# Designing an antibody Fv against a response regulator receiver domain

The target is a response regulator receiver protein from Virgisporangium, and the binder is an antibody Fv made of a heavy (H:) and a light (L:) variable domain.

Target sequence: MSRIVTMDGSPELAAELADVLPRQWRMSTDDPRWVDAIVLVRPDRMRVKRTRAEYPDTPILALVDHDAPVAEVVGVLEAGADACVRDGRPDLVGDHLRAYSGNTPRRFSAA

Starting binder sequence: VH: DVQLQESGPGLVKPSQSLSLTCSVTGYSITSGYSWSWIRQFPGNKLEWMGYIDYQGIIRFNPSLKSRFSITRDTSKNQFFLKLNSVTTEDTATYYCTRVDGKNMAAFFWGQGTSVTVSS VL: DIQLTQTTSSLSASLGDRVTISCRASQDVNKYLNWYQQKPDGTVKLLIYYSSQLNSGVPSRFTASGSGRDYSLAISNLEQEDIATYFCQQTNPPPATFGGGTKLEIK

Structure prediction before any mutation:
């Protein structure tokens, strides 16, 4: 069964993430309501809070700039993101998605 | 001028399979949106059955379990419903719809086709 | 699954009236609630999506509001063509579910 991840903004990051998606994950460009994970690109705290309120149980990953201050990282996690990943590491987004899938672990998710 | 039209048999015997076609004009089913089936029982109760989206991703109402399948033929711009092991409780009017991804709202509906399950 | 209750199953009103149809969800659906109109011939149209957003081509005398568990559809200046059954639908969480409908008649 395919799982859907949605991502706002940033065509360049979307292309990078698409290259590393685990095999059962598909990226949607239509912003579907029924999604299995959400990637927020450089969200502020209010964006994260609104998304968590709208999706109480859906994994939310915040992508931040590689040089984002620690206070920004802490802020998005406190606002309700499940993880925060710097934009130089799309492989880590793939790892998080694999962990969220609940499927039998793959080599990458077991690492 | 998007239009959806259901077709298929109006009468099916219990334990057989129900097969319906939705023919779509004015928009390619691979260009966007989710393509869904909704049925309405006698007494007006509506039930969402499932969809196939433009990428081919399928989701079902868990109430239908393994009885329901949905497929498509992109060259004919059609999508299909198959419901196995039907009973009289599957008697309903069946609608196909185009649904947006953000709201999961059905912005376009077919006319509906009546299906009776009877011996 | 989320239950949607339209406590009024049938409503009778006069031309020119304003009527309000209620829909209560068994839990918070966060404004992911749509309204459909089904004419007597079986034709179905989307009126309102996301609690209050008017679909293209729908007359402005249709309005809707709500949040949390409580939603309503209002029809002002009732016309003959408004004879129909009105259904609410929630889409958060899946699976989508519908209310039992409210049949509007003109007396």
């Amino acid at each position: 069964m395919s799982r859907i991840v949605t991502m706002d903004g940033s065509p360049e990051l979307a292309a990078e993430l698409a290259d590393v998606l685990p095999r059962q994950w598909r990226m949607s460009t239509d912003d579907p309501r029924w999604v299995d994970a959400i990637v927020l690109v450089r969200p502020d705290r209010m964006r994260v809070k609104r998304t968590r309120a709208e999706y109480p149980d859906t994994p939310i990953l915040a992508l931040v700039d590689h040089d984002a201050p620690v206070a920004e990282v802490v802020g998005v996690l406190e606002a309700g993101a499940d993880a925060c990943v710097r934009d130089g590491r799309p492989d880590l987004v793939g790892d998080h998605l694999r962990a969220y899938s609940g499927n039998t672990p793959r080599r990458f998710s077991a690492a | 001028d998007v239009q959806l039209q259901e077709s298929g048999p109006g009468l099916v015997k219990p334990s057989q399979s129900l097969s319906l076609t939705c023919s779509v004009t004015g928009y390619s089913i691979t260009s966007g949106y989710s393509w869904s089936w909704i049925r309405q029982f006698p007494g007006n109760k509506l039930e969402w059955m499932g969809y196939i989206d433009y990428q081919g991703i399928i989701r079902f109402n868990p109430s239908l379990k393994s009885r329901f399948s949905i497929t498509r033929d992109t060259s004919k711009n059609q999508f299909f419903l198959k419901l196995n092991s039907v009973t009289t409780e599957d008697t309903a009017t069946y609608y196909c719809t185009r649904v947006d991804g953000k709201n999961m709202a059905a912005f376009f509906w077919g006319q509906g086709t009546s299906v009776t399950v009877s011996s | 699954d989320i239950q949607l209750t339209q406590t009024t199953s049938s409503l009778s009103a006069s031309l020119g009236d304003r009527v309000t149809i209620s829909c209560r969800a068994s839990q918070d659906v966060n404004k992911y609630l749509n309204w459909y109109q089904q004419k007597p011939d079986g034709t179905v149209k989307l009126l309102i999506y996301y609690s209050s957003q008017l679909n293209s081509g729908v007359p402005s005398r249709f309005t809707a509001s709500g949040s949390g568990r409580d939603y309503s559809l209002a029809i002002s200046n009732l016309e003959q063509e408004d004879i129909a059954t009105y259904f609410c639908q929630q889409t958060n969480p899946p699976p989508a579910t519908f209310g039992g409908g409210t049949k509007l008649e003109i007396k």

Receiver domains are the signal-accepting modules of bacterial two-component systems. No experiment was done here: the structures are models, and every effect on binding is a computed prediction. Numbering runs sequentially along each chain, so it does not follow an antibody scheme.

The site is built around the target loop from Ser28 to Asp36, which presents Trp34, Arg33 and several acidic residues. Beside it lie the start of the chain (Ser2, Ile4), the strand residues Arg26 and Met27, and Glu54 on a helix. In the starting model, H:Trp48, H:Met104 and L:Pro94 rest against target Trp34. H:Lys102 and H:Arg59 form salt bridges with target Asp31 and Asp36. H:Tyr54, H:Gln55 and H:Ile57 cover the strand edge and nearby loop, while L:Tyr32 and L:Asn92 reach Arg33, the former also touching Glu54. This design is the first reference.

Trial 1. Status of H:Lys102Ser: predicted affinity diminished versus the reference. Position 102 lies in CDR-H3, where the lysine forms a salt bridge with target Asp31. The model finds no reliable placement for the serine variant, so its contacts cannot be read. A likely reason is charge: serine is neutral and cannot pair with the aspartate. The reference keeps H:Lys102.

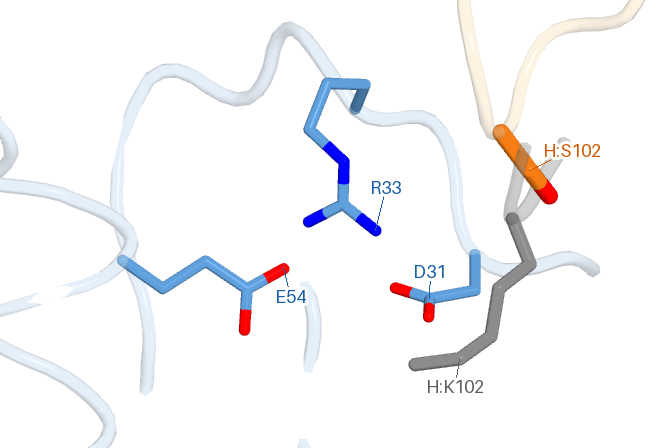
Close-up of H:Lys102Ser with target Asp31, Arg33 and Glu54; the old side chain is gray, the new one orange and the target's residues blue. In every panel, a dashed line is a polar contact in that particular model; the text counts only contacts that most of the models share.

Trial 2. The H:Ile57Val variant should bind the target about as well as the reference, by prediction. This CDR-H2 isoleucine lies against target Ser2, Ile4 and Arg26. Valine still covers Ser2 and Ile4 but no longer reaches Arg26. The two side chains are both aliphatic and differ by a single methylene group, which probably explains why so little changes. The substitution is not carried forward.

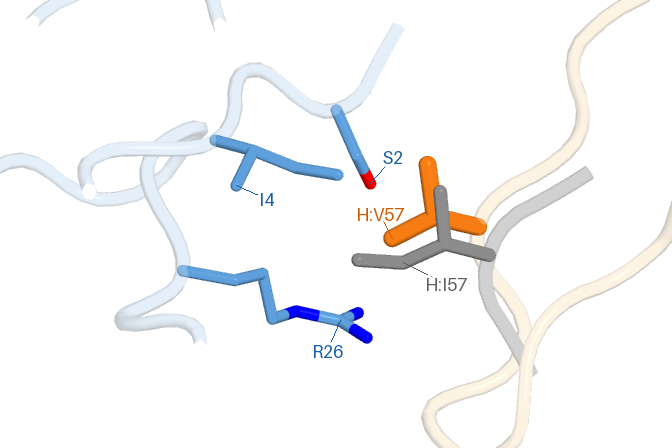
Close-up of H:Ile57Val with target Ser2, Ile4 and Arg26.

Trial 3. Modeling suggests that, upon L:Pro94Leu, the binder loses affinity for the target. Position 94 is in CDR-L3, and its proline sits against target Trp34. With leucine, the model no longer settles on a dependable arrangement. Leucine is also hydrophobic, so loss of greasy character cannot be the cause; the contacts leave the result unexplained. Proline stays in the reference.

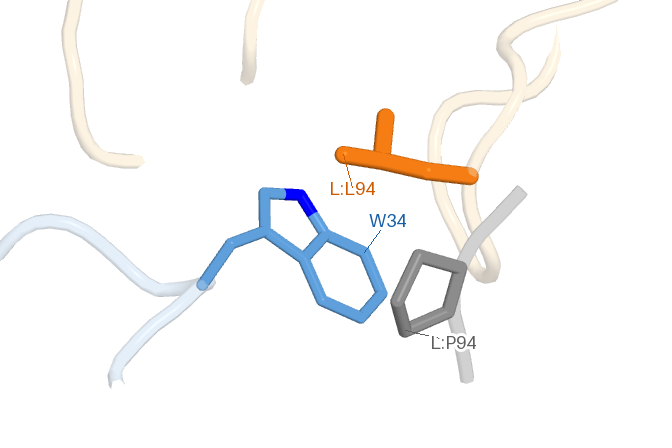
Close-up of L:Pro94Leu with target Trp34.

Trial 4. Status of H:Lys102Asn: predicted affinity diminished versus the reference. This is the CDR-H3 position of trial 1, with the same salt bridge to target Asp31 at stake. Asparagine is polar but uncharged, and again the model offers no trustworthy pose. Serine and asparagine differ in size and share the lack of a positive charge, so the inference from trial 1 still holds. H:Lys102 remains.

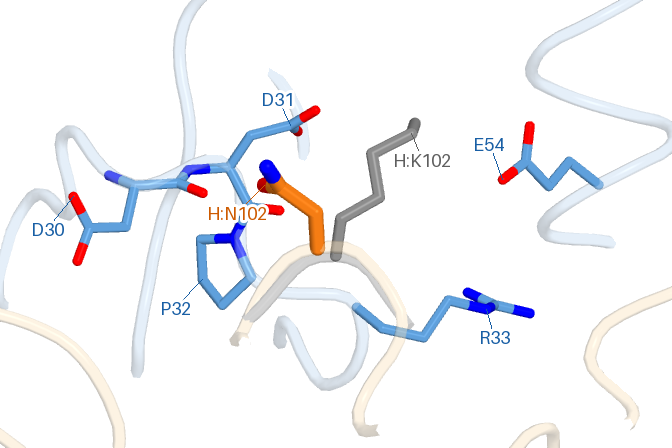
Close-up of H:Lys102Asn, laid onto the earlier design's pose, with target Asp30, Asp31, Pro32, Arg33 and Glu54.

Trial 5. The variant combining H:Gly101Arg and L:Pro94Glu should bind the target less tightly than the reference, by prediction. H:Gly101, in CDR-H3, forms a backbone-to-backbone hydrogen bond with target Arg33, while L:Pro94 lies against Trp34. The double variant has no pose worth interpreting. One possible reason is that a bulky, positively charged arginine is poorly suited to a spot beside the target's own Arg33. The two changes came together, however, so neither can be blamed separately. Both are dropped.

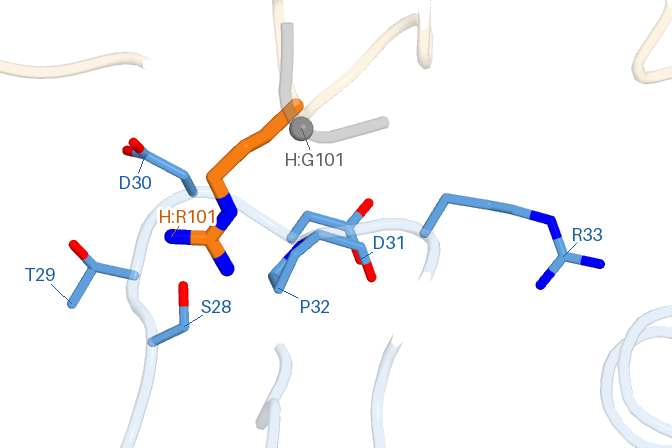
Close-up of H:Gly101Arg, laid onto the earlier design's pose, with target Ser28, Thr29, Asp30, Asp31, Pro32 and Arg33.

Trial 6. Modeling suggests that, upon H:Gly101Tyr together with L:Pro94Ala, the binder roughly retains its affinity for the target. The new tyrosine keeps the backbone hydrogen bond to target Arg33 and adds contact with Asp30 and Pro32. The alanine still touches Trp34. Elsewhere, H:Tyr54 gains a hydrogen bond to Asp30, while H:Ile57 loses Ser2 and L:Asn92 loses its hydrogen bond to Arg33. Gains and losses may simply offset each other, and the pair cannot be separated. The reference is unchanged.

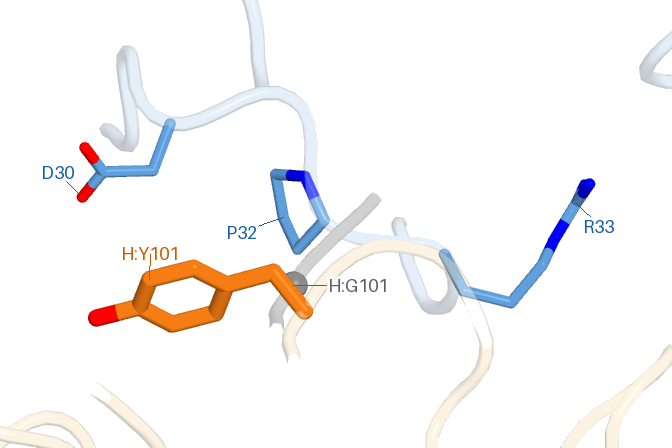
Close-up of H:Gly101Tyr with target Asp30, Pro32 and Arg33.

Trial 7. Status of H:Tyr51Ala: predicted affinity diminished versus the reference. Position 51 is in CDR-H2, where the tyrosine only grazes target Trp34 in the reference model. Alanine leaves the model without a confident arrangement. Removing a large aromatic side chain near a tryptophan plausibly costs more than the slight contact implies. H:Tyr51 stays.

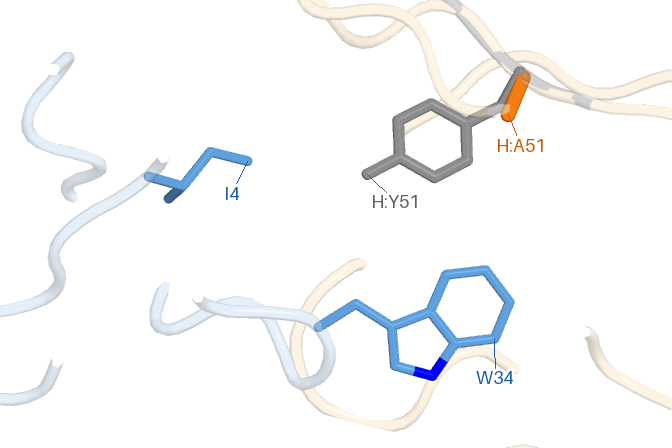
Close-up of H:Tyr51Ala, laid onto the earlier design's pose, with target Ile4 and Trp34.

Trial 8. The L:Tyr32Met variant should bind the target less tightly than the reference, by prediction. This CDR-L1 tyrosine lies against target Arg33 and Glu54 and hydrogen-bonds to Glu54. Once methionine replaces it, the modelled complex is too uncertain to read. Methionine can fill space, but it has no hydroxyl to offer the glutamate, which may be the deficit. The tyrosine is kept.

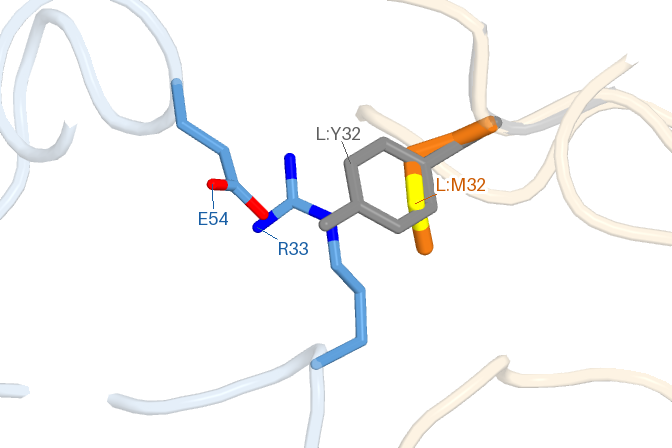
Close-up of L:Tyr32Met, laid onto the earlier design's pose, with target Arg33 and Glu54.

Trial 9. Modeling suggests that, upon H:Asn103Asp, the binder loses affinity for the target. The asparagine sits in CDR-H3 between H:Lys102 and H:Met104, yet makes no lasting contact with the target itself. The aspartate variant yields no reliable pose. The swap adds a negative charge at nearly constant size, but with no contact on record the contacts do not explain the loss. H:Asn103 remains in the reference.

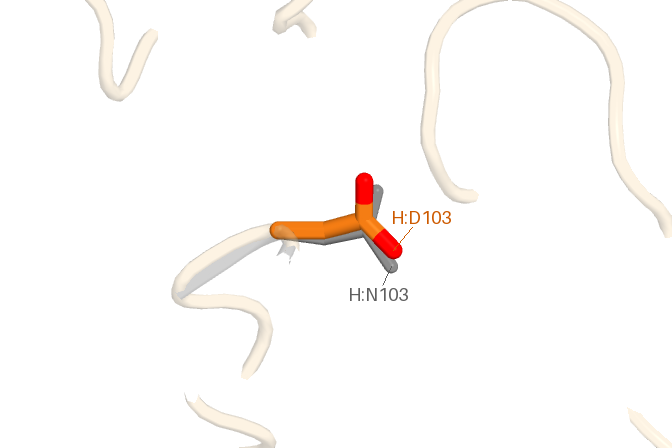
Close-up of H:Asn103Asp, laid onto the earlier design's pose, with no target residue close enough to be drawn.

Trial 10. Status of H:Tyr51Asp: predicted affinity diminished versus the reference. The CDR-H2 position of trial 7 now receives a small, charged side chain in place of the tyrosine that brushes target Trp34. As with alanine, the model cannot place the variant confidently. Neither replacement is aromatic, which fits the idea that a ring is wanted near this tryptophan. The tyrosine is retained.

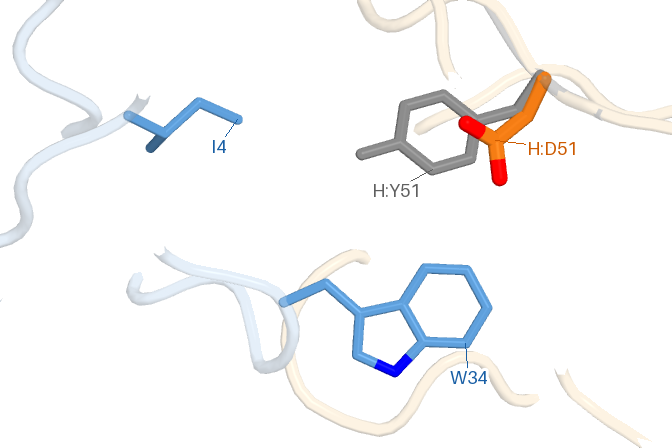
Close-up of H:Tyr51Asp, laid onto the earlier design's pose, with target Ile4 and Trp34.

Trial 11. The L:Pro94Arg variant should bind the target less tightly than the reference, by prediction. The CDR-L3 proline that lies against target Trp34 gives way to a long, positively charged side chain, and no dependable pose results. Leucine at this position fared no better in trial 3, so charge alone cannot account for the pattern, and the contacts supply no clear reason. L:Pro94 stays.

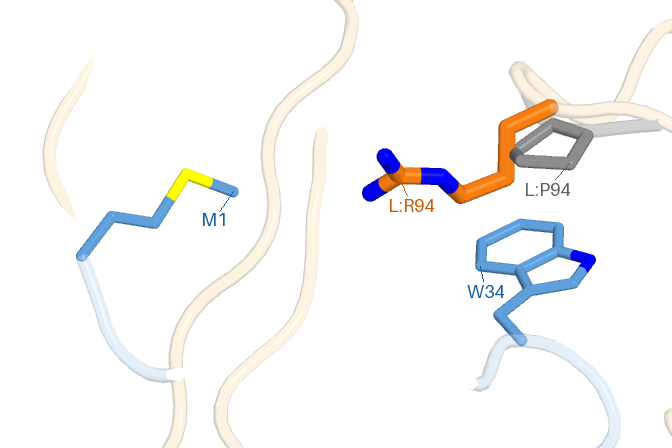
Close-up of L:Pro94Arg, laid onto the earlier design's pose, with target Met1 and Trp34.

Trial 12. Modeling suggests that, upon L:Pro93Lys, the binder gains affinity for the target. The proline, in CDR-L3, has no steady contact with the target. The lysine forms a salt bridge with target Asp57, at the cost of H:Met104's contact with Arg33. The likely benefit is a pairing of opposite charges where there was previously no interaction. L:Pro93Lys is carried forward, and the design bearing it becomes the reference.

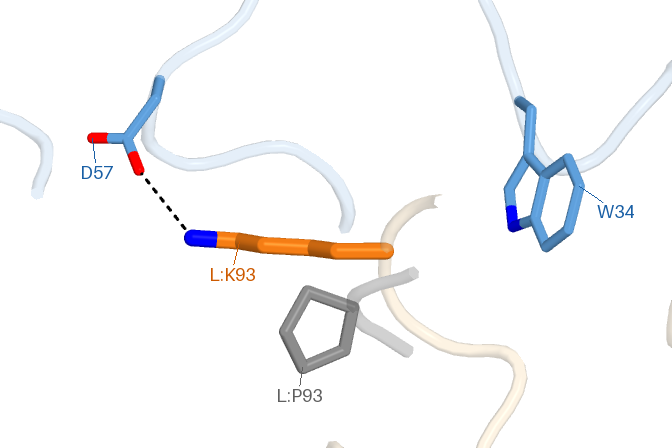
Close-up of L:Pro93Lys with target Trp34 and Asp57.

Trial 13. Status of H:Met104Leu: predicted affinity about the same as that of the reference. This CDR-H3 methionine rests against target Trp34. Leucine does the same and also touches Arg33, yet the added contact brings no predicted gain. Both side chains are hydrophobic and similar in size, which probably makes them nearly interchangeable here. H:Met104 is kept.

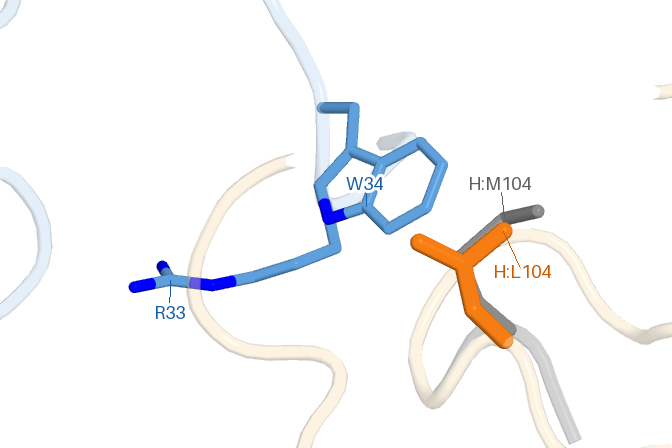
Close-up of H:Met104Leu with target Arg33 and Trp34.

Trial 14. The L:Pro94Glu variant should bind the target more tightly than the reference, by prediction. In CDR-L3, glutamate keeps the contact with target Trp34 that proline made. H:Arg59 shifts as well: it gives up Trp34, meets Met1 and hydrogen-bonds to the backbone of Ser2. Whether that shift produces the gain is uncertain, since the contacts show no new partner for the glutamate itself. The result applies to a design that already contains L:Lys93. L:Pro94Glu joins it in the new reference.

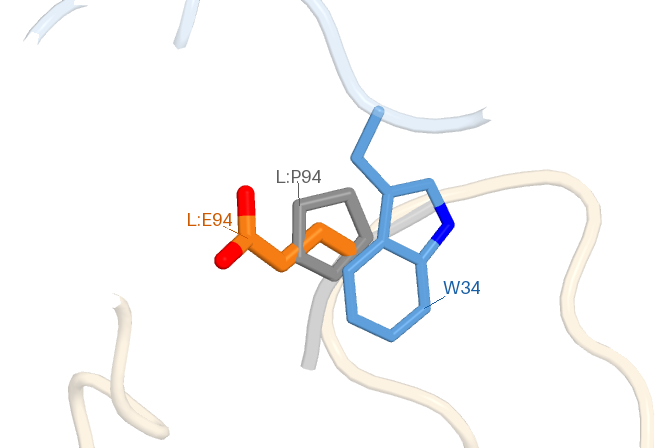
Close-up of L:Pro94Glu with target Trp34.

Trial 15. Modeling suggests that, upon H:Ser34Tyr together with H:Tyr54Phe, the binder gains a large amount of affinity for the target. H:Ser34, in CDR-H1, has no steady target contact; the tyrosine hydrogen-bonds to target Asp30 and lies against Asp30 and Pro32. In CDR-H2, phenylalanine keeps the contact of H:Tyr54 with Asp30 but loses its hydrogen bond. H:Gln55 gains contacts with Ser28 and Thr29, including a hydrogen bond to the backbone of Thr29, while a backbone hydrogen bond from L:Asn92 to Arg33 disappears. The larger, aromatic side chain at position 34 probably helps, but the pair was not separated. Both substitutions enter the reference.

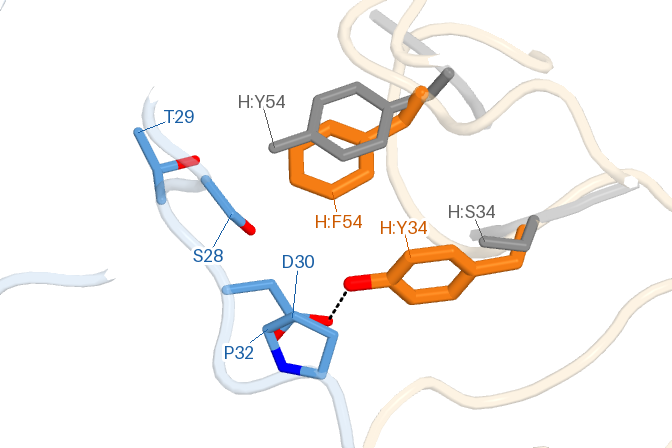
Close-up of H:Tyr54Phe and H:Ser34Tyr with target Ser28, Thr29, Asp30 and Pro32.

Trial 16. Status of H:Arg59Lys: predicted affinity greatly diminished versus the reference. In CDR-H2, the arginine touches target Met1 and Ile4, hydrogen-bonds to the backbone of Ser2 and forms a salt bridge with Asp36. Lysine keeps the salt bridge and Ile4 but loses Met1 and the Ser2 hydrogen bond. Nearby, H:Tyr34 loses Pro32, and H:Gln55 loses Ser28 and its hydrogen bond to Thr29. Since the positive charge is preserved, the inference is that arginine's greater hydrogen-bonding capacity matters here. H:Arg59 stays.

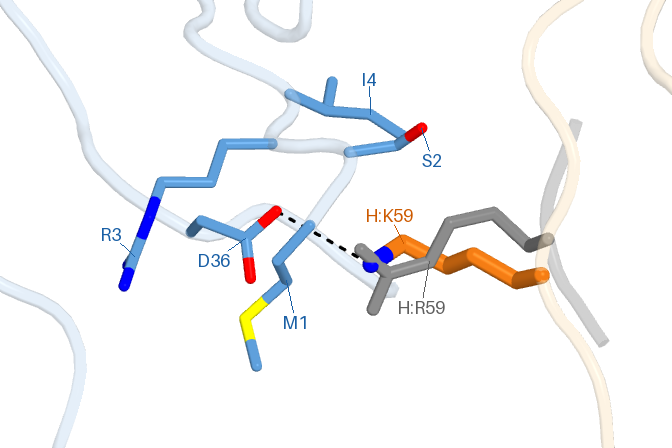
Close-up of H:Arg59Lys with target Met1, Ser2, Arg3, Ile4 and Asp36.

Trial 17. The H:Tyr51Leu variant should bind the target far less tightly than the reference, by prediction. In the current reference, this CDR-H2 tyrosine rests firmly against target Trp34; leucine makes only marginal contact. H:Tyr34 also loses its hydrogen bond to Asp30, and H:Gln55 its contacts with the side of the loop at Ser28 and Thr29. Leucine is hydrophobic but not aromatic, so, as with alanine and aspartate, the missing ring is the plausible cause. The tyrosine remains.

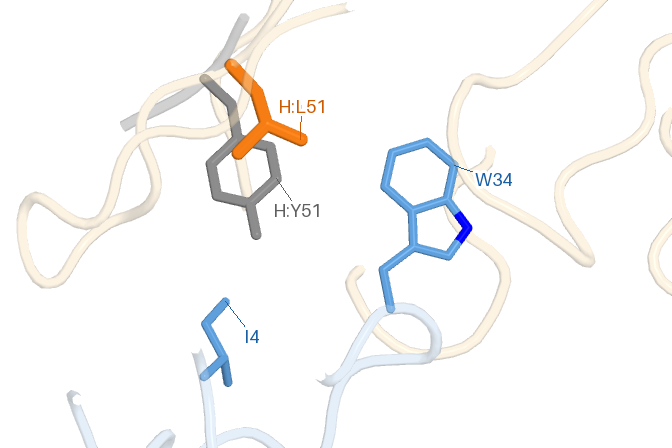
Close-up of H:Tyr51Leu with target Ile4 and Trp34.

The best design is therefore the reference set in trial 15. It carries H:Ser34Tyr, H:Tyr54Phe, L:Pro93Lys and L:Pro94Glu, and its predicted affinity is far better than that of the starting design.

Final binder sequence: VH: DVQLQESGPGLVKPSQSLSLTCSVTGYSITSGYYWSWIRQFPGNKLEWMGYIDFQGIIRFNPSLKSRFSITRDTSKNQFFLKLNSVTTEDTATYYCTRVDGKNMAAFFWGQGTSVTVSS VL: DIQLTQTTSSLSASLGDRVTISCRASQDVNKYLNWYQQKPDGTVKLLIYYSSQLNSGVPSRFTASGSGRDYSLAISNLEQEDIATYFCQQTNKEPATFGGGTKLEIK

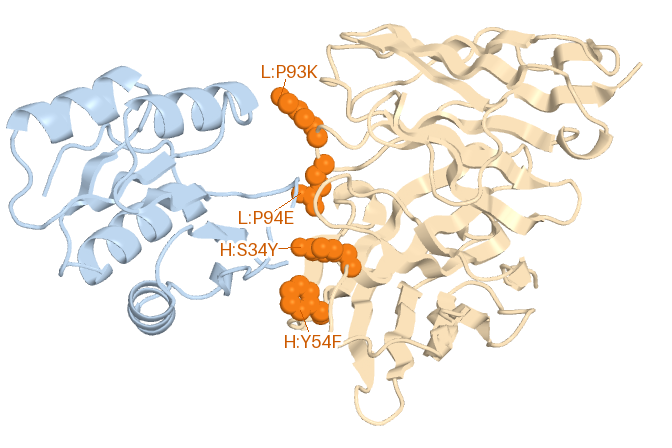
The whole final complex, with the target pale blue, the binder pale orange and the side chains that differ from the start shown as orange spheres.

What this target wants, as far as the predictions go, is an aromatic and hydrophobic grip on Trp34 surrounded by well-placed charges. At H:51 they favor tyrosine, since alanine, aspartate and leucine all lose. H:104 accepts methionine or leucine, and H:57 accepts isoleucine or valine.

The acidic residues call for positive partners: lysine at H:102 for Asp31, where neutral serine and asparagine fail, and lysine at L:93 for Asp57. At H:59, facing Asp36 and the start of the chain, arginine is strongly favored over lysine, so charge alone is not enough. On the light chain, L:Tyr32 serves Arg33 and Glu54 better than methionine does.

Tyrosine at H:34 with phenylalanine at H:54 is strongly favored around Asp30, but only as a pair; their separate shares are unknown.

L:94 needs more caution. Glutamate is favored beside L:Lys93, yet it lost alongside H:Gly101Arg in the original background. Leucine and arginine are disfavored there, and alanine was tolerated only in company with H:Gly101Tyr. At H:101, tyrosine appears acceptable and arginine doubtful, each seen only in a pair. Aspartate at H:103 is best avoided, although the contacts do not say why.